Student: The target chain ends in a tryptophan that lies right in the binding site. The protein is a 4-oxalocrotonate tautomerase domain-containing protein from Oceanospirillaceae, and the binder is a nanobody.

Target sequence: MPFIHIKSLPFETAIDIQPVVEAITLDFAKGTDVAAEHVSATWEFFNAGHYAVAGKAPKYQPENSHPILVDLLAPDFHSKAHIEKMLSIVAESVSKRLGVSINNIFVNHRQAATGMVFDQGKVVRW

Starting nanobody: EVQLLESGGGEVQPGGSLRLSCAASGFTISEYAMSWYRQAPGKQREWVSIITANGRTNYAESVKGRFTISRDNAKNTLYLQMSSLRAEDTAVYYCARPVPSKDSPNGSQSSMYWGQGTLVTVKP

Modelled complex:
């Protein structure tokens, strides 16, 4: 971790997601004190019409009414200032790499508590 | 340079109390998560407690309700208040600051800045 999971409706103009998620991991590592080998990013499209805001479920990702949804998972040992930096950097990277307004990006930070992560064959504590 | 110095260990009777201190230098304690660990003779070092930067606390089940982690930001010092001490609490106690581990491919494991430890002995 950090683990970055990005969700949106399909784009009307096709976008190759592979270079986008690759670039997001590198932008994040450069913008924070986290080494690149610790950063992972995944992308998932909702099916057309499977994301509603205010009673509207469009087929394609709108510019401003339906934010791109981002989950940012990180261990709870990061400082408050570092988490705020992580939030800003991931939003800026998504905006830049997709060419979308930063005002249409929603990032939710979630913490992994000590003893609640299994990694490399064991339950991890910090 | 990050440094952590524990104090306050000693001998105590069962049911007694001690307060451990960990003086931090080289960083501001309120900006980071801080943990206590302990190592009994012949055993692996085990996690005891954490206080996060936003002040949330968590405890190992074996000490919950008996131990309280806290900090004094003005003194840059971490504390562990231990009460209702038992023979099984006998150990060297270490304060620690968790950091991301370079050896973790997912960034979920931590390494630590460690103190030198302070011995707590609960007499049988």

How do they meet?

Tutor: Every structure and binding effect here is a prediction, with nothing measured. Numbering runs sequentially along each chain, without an antibody scheme. That tryptophan, target W126, meets binder S35, W47, I50 and M112. Target F77 is surrounded by binder A33, P98, P100 and S110, while CDR3 hydrogen-bonds to target M1, H38 and D119.

Student: What happens to binding if we go with I50→L, P98→G, V99→L and S104→G?

Tutor: It is predicted to weaken. Originally, I50 in CDR2 rests against target W126. In CDR3, P98 contacts target F77, V99 grazes it, and the S104 backbone bonds to target H38. The variant cannot be placed reliably. The glycines may loosen the loop, but no single change can be blamed.

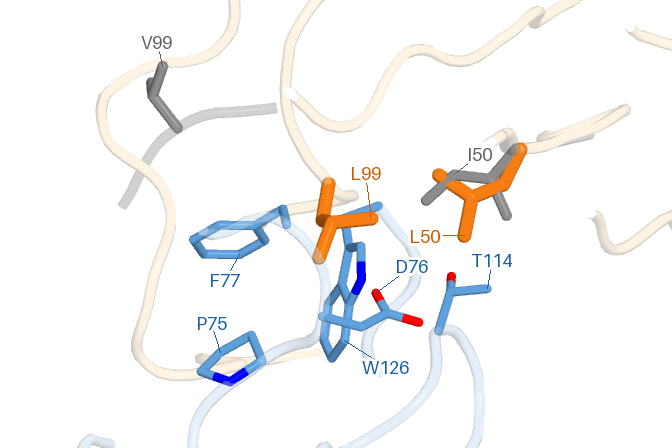
I50→L and V99→L are laid onto the earlier pose near target F77 and W126, with old side chains gray, new ones orange and target residues blue. Only one of the repeated predictions is pictured each time, with dashes for its possible hydrogen bonds; the text counts only contacts that most of the models share.

Student: Rate P98→L alone as positive, negative or null for affinity.

Tutor: Negative, by prediction. Proline sits against target F77, and leucine leaves no dependable binding geometry. Both are nonpolar, so proline's compact shape or backbone restraint probably matters.

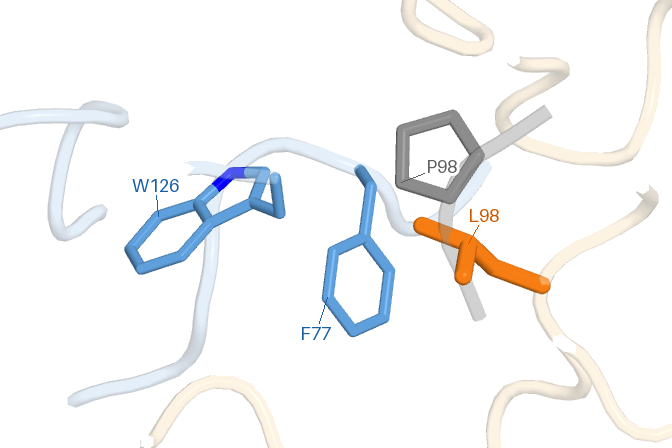
P98→L is shown with target F77 and W126.

Student: Is K102→L a gain-of-affinity change?

Tutor: No, it reduces predicted affinity. This CDR3 lysine only brushes target H38, and the variant's placement is uncertain, so the contacts don't explain the loss.

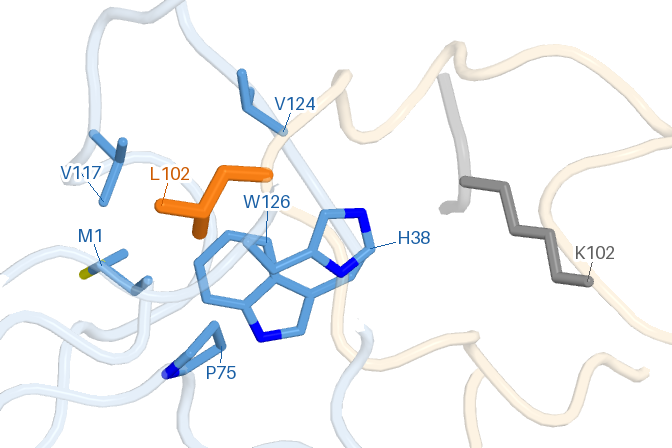
K102→L is laid onto the earlier pose, with target M1, H38 and W126 among the residues drawn.

Student: What happens with S104→N?

Tutor: Nothing really; computed binding is roughly unchanged. Either residue bonds to target H38 through its backbone, which may be why the swap matters little. The start remains the parent sequence, on which the next variant is built.

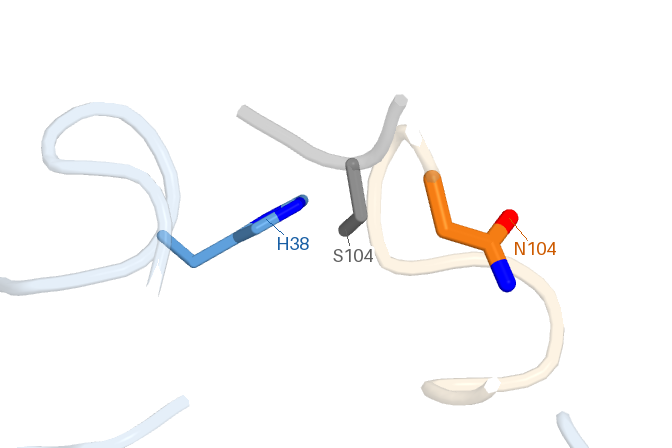
S104→N is shown beside target H38, with the old binder laid onto the new pose.

Student: How would you rate A53→W?

Tutor: Positive, the predictions say, and it joins the parent sequence. Alanine in CDR2 scarcely reaches target K80, whereas tryptophan lies against S79, K80 and I83. A broad ring can plausibly cover the isoleucine and the lysine's hydrocarbon stem as a methyl group cannot.

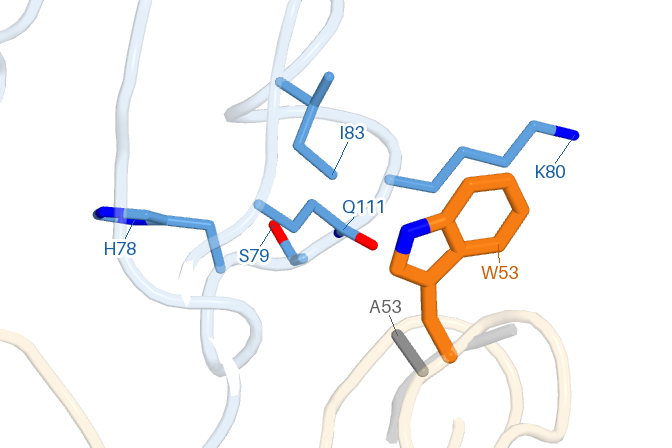
A53→W is shown with target S79, K80 and I83.

Student: Do W53→Y, V99→T, S108→N and S110→P together gain affinity?

Tutor: Yes, modelled affinity improves, and all four carry forward. Y53 keeps target K80 and I83 but gives up S79, and T99 still just grazes target F77. Further along CDR3, N108 retains serine's hydrogen bond to target D119 and adds one to the M1 backbone. P110 touches both target F77 and W126, where serine met only F77.

Elsewhere, binder K102 gains a salt bridge to target D33 and binder Y37 bonds to the target R125 backbone, while binder N106 loses its backbone bond to target M1. Proline may stiffen the loop between the aromatic rings, but the credit belongs to the group.

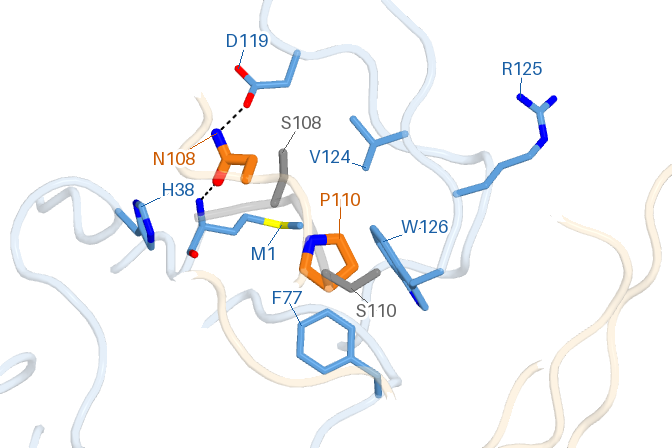
S108→N and S110→P are shown with target M1, F77, D119 and W126.

Student: What happens if we go with G107→A?

Tutor: Predicted binding stays about level, so the parent sequence keeps glycine. This CDR3 position trades a backbone hydrogen bond to target H38 for packing against the same histidine, perhaps an even exchange.

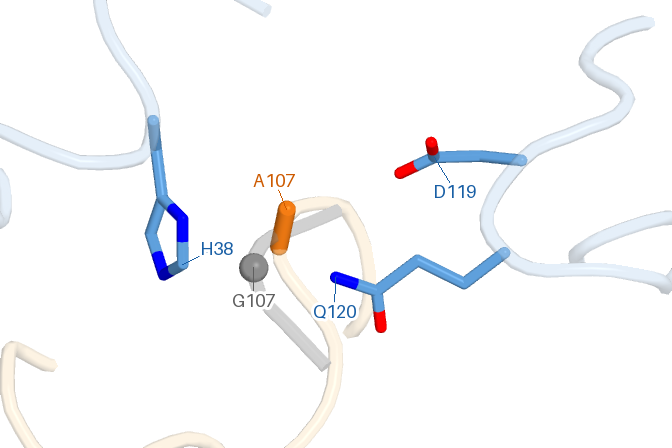
G107→A is shown with target H38, D119 and Q120.

Student: Rate the combination A33→F, Y53→E, G107→A and N108→W.

Tutor: Strongly negative, as computed. In the parent sequence, A33 in CDR1 touches target F77, Y53 covers target K80 and I83, G107 bonds to target H38, and N108 bonds to target M1 and D119. No trustworthy pose emerges for the variant. G107→A is tolerated alone, so suspicion falls on crowding by the new rings or loss of the ring at 53.

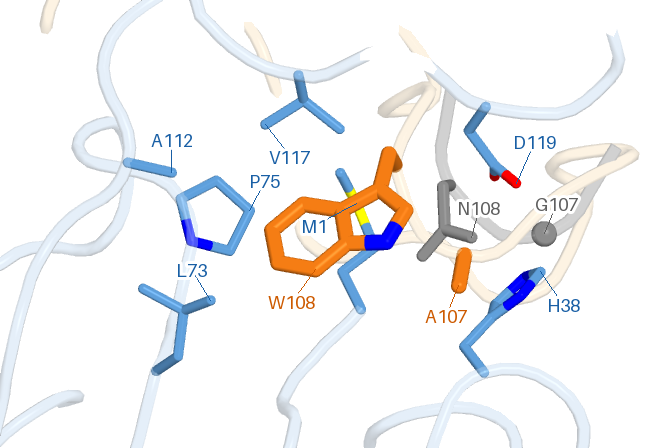
N108→W and G107→A are shown with target M1, H38, V117 and D119.

Student: Is N106→S a gain-of-affinity change?

Tutor: Yes, affinity is expected to improve, and serine enters the parent sequence. Asparagine here in CDR3 only skims target Q120. Serine hydrogen-bonds to target D119 and, through its backbone, to H38, suggesting that the shorter side chain seats the loop better.

Binder E31 also gains a backbone bond with target K80, and binder K102 reaches target A35. Binder Y37 loses its bond to target R125, while binder N108 and M112 stop packing against target D119 and W126, respectively.

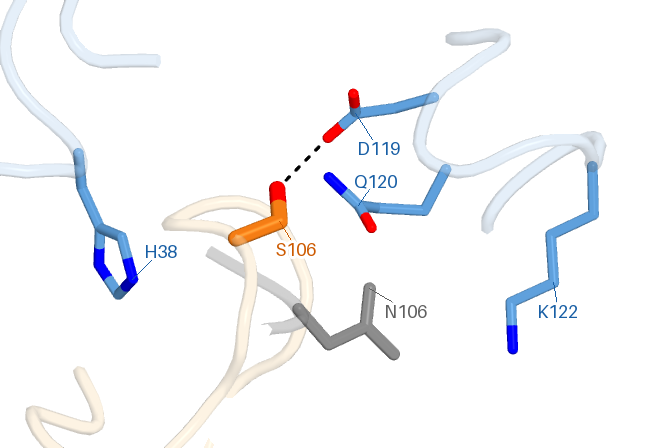
N106→S is shown with target H38, D119 and Q120.

Student: What does Y53→W do to binding?

Tutor: Very little in the predictions, so tyrosine stays. Tryptophan adds target S79 to the K80 and I83 contacts, and the binder P105 backbone bonds to target Q120. Either ring seems sufficient, and extra contacts need not mean a better design.

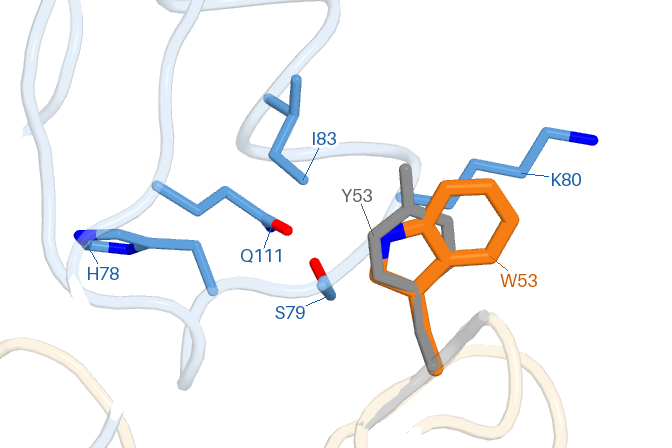
Y53→W is shown with target S79, K80 and I83.

Student: Is N108→S positive, negative or null?

Tutor: Null, by prediction, and asparagine stays. Serine gives up the bond to the target M1 backbone and the packing against M1 and V117, but keeps the hydrogen bond to D119. That shared bond may be the useful part.

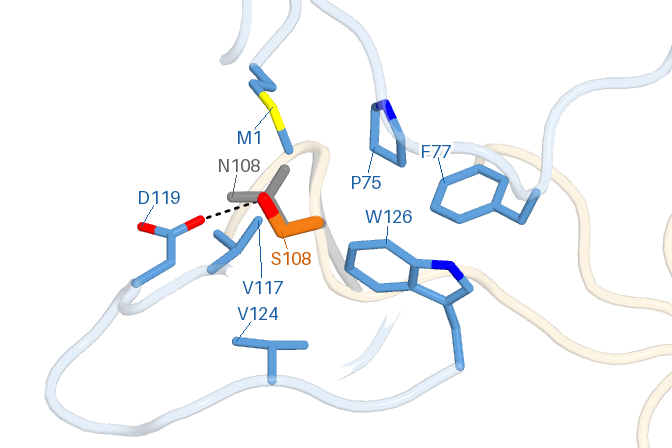
N108→S is shown with target M1, V117 and D119.

Student: Do Y53→W, K102→P, S106→N and N108→Y raise affinity?

Tutor: No, predicted affinity falls sharply. The changes involve binder Y53 at target K80 and I83, binder K102 with its salt bridge to target D33, and binder S106 and N108 with their bonds to target D119. The new contacts are unknown because the pose is unreliable. Tryptophan alone is tolerated, but S106→N undoes a favorable change, proline removes a charge and may distort the loop, and tyrosine adds bulk. Their shares cannot be separated.

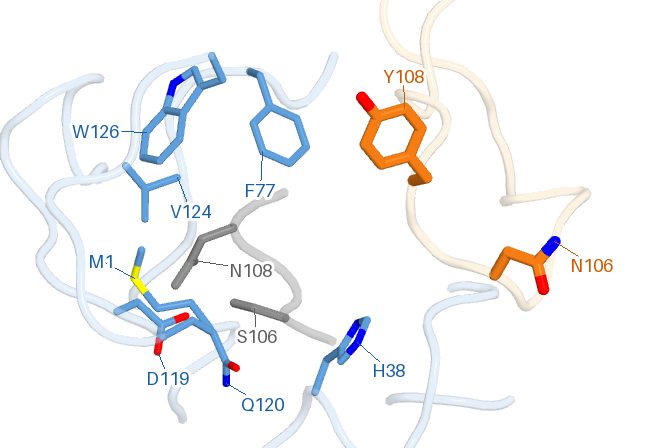
N108→Y and S106→N are laid onto the earlier pose near target M1, H38 and D119.

Student: What happens with T99→V?

Tutor: Modelled binding is roughly unchanged, and threonine stays. These similarly shaped residues both make only glancing contact with target F77. Binder R56 loses its hydrogen bond to target Q111 at no evident cost.

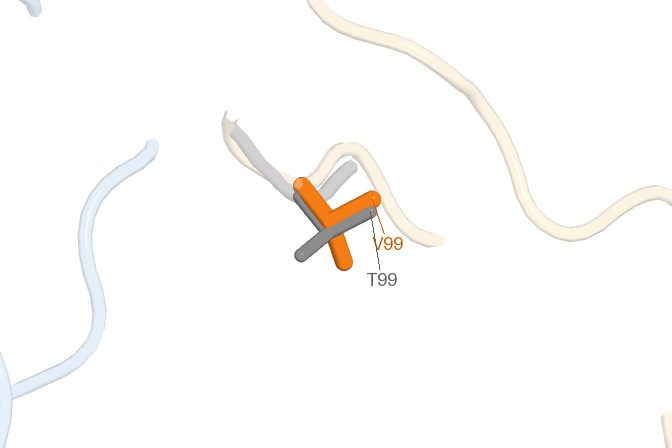
T99→V is shown with no target residue close enough to draw.

Student: Rate M112→F for affinity.

Tutor: Positive, as computed, and this variant becomes the parent sequence. Methionine, late in CDR3, has no stable target contact at this stage, whereas phenylalanine settles against target W126. A rigid ring probably holds against the tryptophan better than a flexible chain does. Binder K102 also gains target V34, while binder Y53 loses target I83.

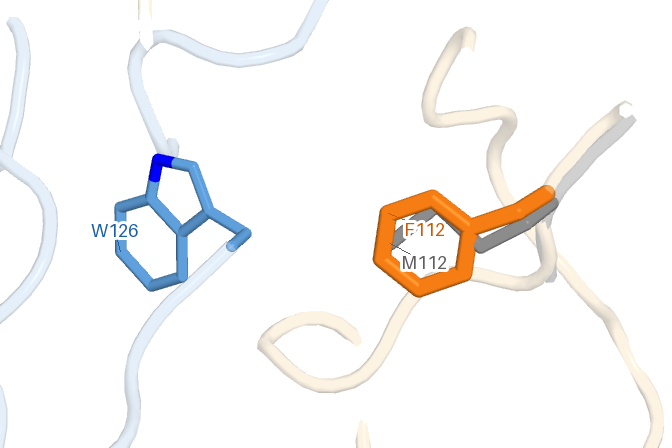
M112→F is shown with target W126.

Student: Is there a gain from A33→L, N54→L, N108→Y and P110→M?

Tutor: No, expected affinity drops. L33 still touches target F77, and M110 still spans target F77 and W126. L54 in CDR2 presses against target Q111, which asparagine hardly reaches. Y108 keeps target M1 and the D119 bond, trading V117 for V124 and W126. Binder E31, T52 and Y53 gain contacts with target K80, Q111 and I83, respectively.

However, binder framework residue W47 loses its packing against target T114 and R125 and its bond to the W126 backbone. The larger side chains may together push the framework away.

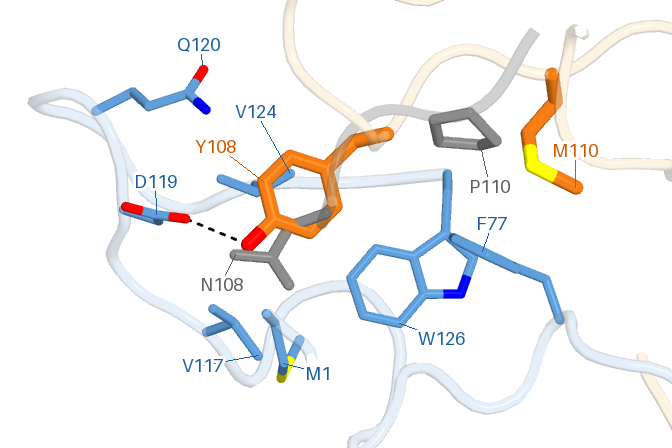
N108→Y and P110→M are shown with target M1, F77, D119 and W126.

Student: What happens if we go with R56→D?

Tutor: Binding is predicted to weaken, so arginine stays. From CDR2 it forms a salt bridge with target D76 and a hydrogen bond to Q111, while aspartate makes no lasting contact. It is shorter, and its negative charge probably repels target D76.

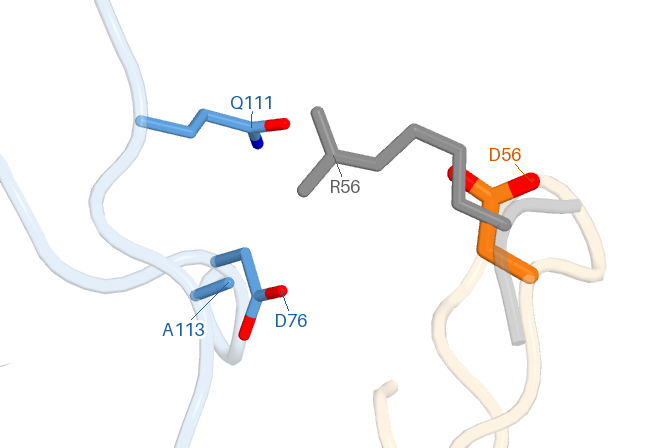
R56→D is shown with target D76, Q111 and A113.

Student: Which design comes out best overall?

Tutor: The one carrying A53→Y, V99→T, N106→S, S108→N, S110→P and M112→F. It is predicted to be far better than the start, with moderate confidence in its interface.

Final nanobody: EVQLLESGGGEVQPGGSLRLSCAASGFTISEYAMSWYRQAPGKQREWVSIITYNGRTNYAESVKGRFTISRDNAKNTLYLQMSSLRAEDTAVYYCARPTPSKDSPSGNQPSFYWGQGTLVTVKP

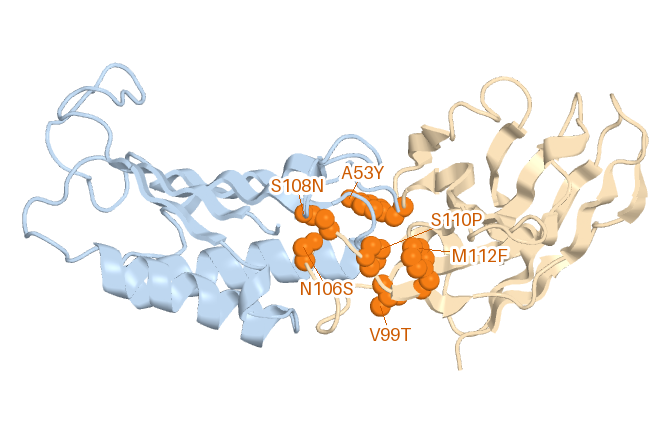
The whole final complex shows the target in pale blue and the binder in pale orange, with side chains that differ from the start as orange spheres.

Student: So what does this target want from a binder?

Tutor: The predictions favor compact residues around target F77, namely binder A33, P98, P100 and P110, and a nonpolar surround for target W126, made of binder W47, I50, P110 and an aromatic F112. They also favor tyrosine or tryptophan at binder 53, against target K80.

On the polar side, they favor small hydrogen-bond donors facing target D119: serine at binder 106, and asparagine or serine at 108. The CDR3 backbone serves target H38, while the positive charges of binder R56 and K102 pair with target D76 and D33.

They disfavor leucine at binder 98 or 102 and aspartate at 56. Sets of changes that enlarge binder 33 or 108 with leucine or an aromatic ring also fare poorly, although neither position is isolated as the cause.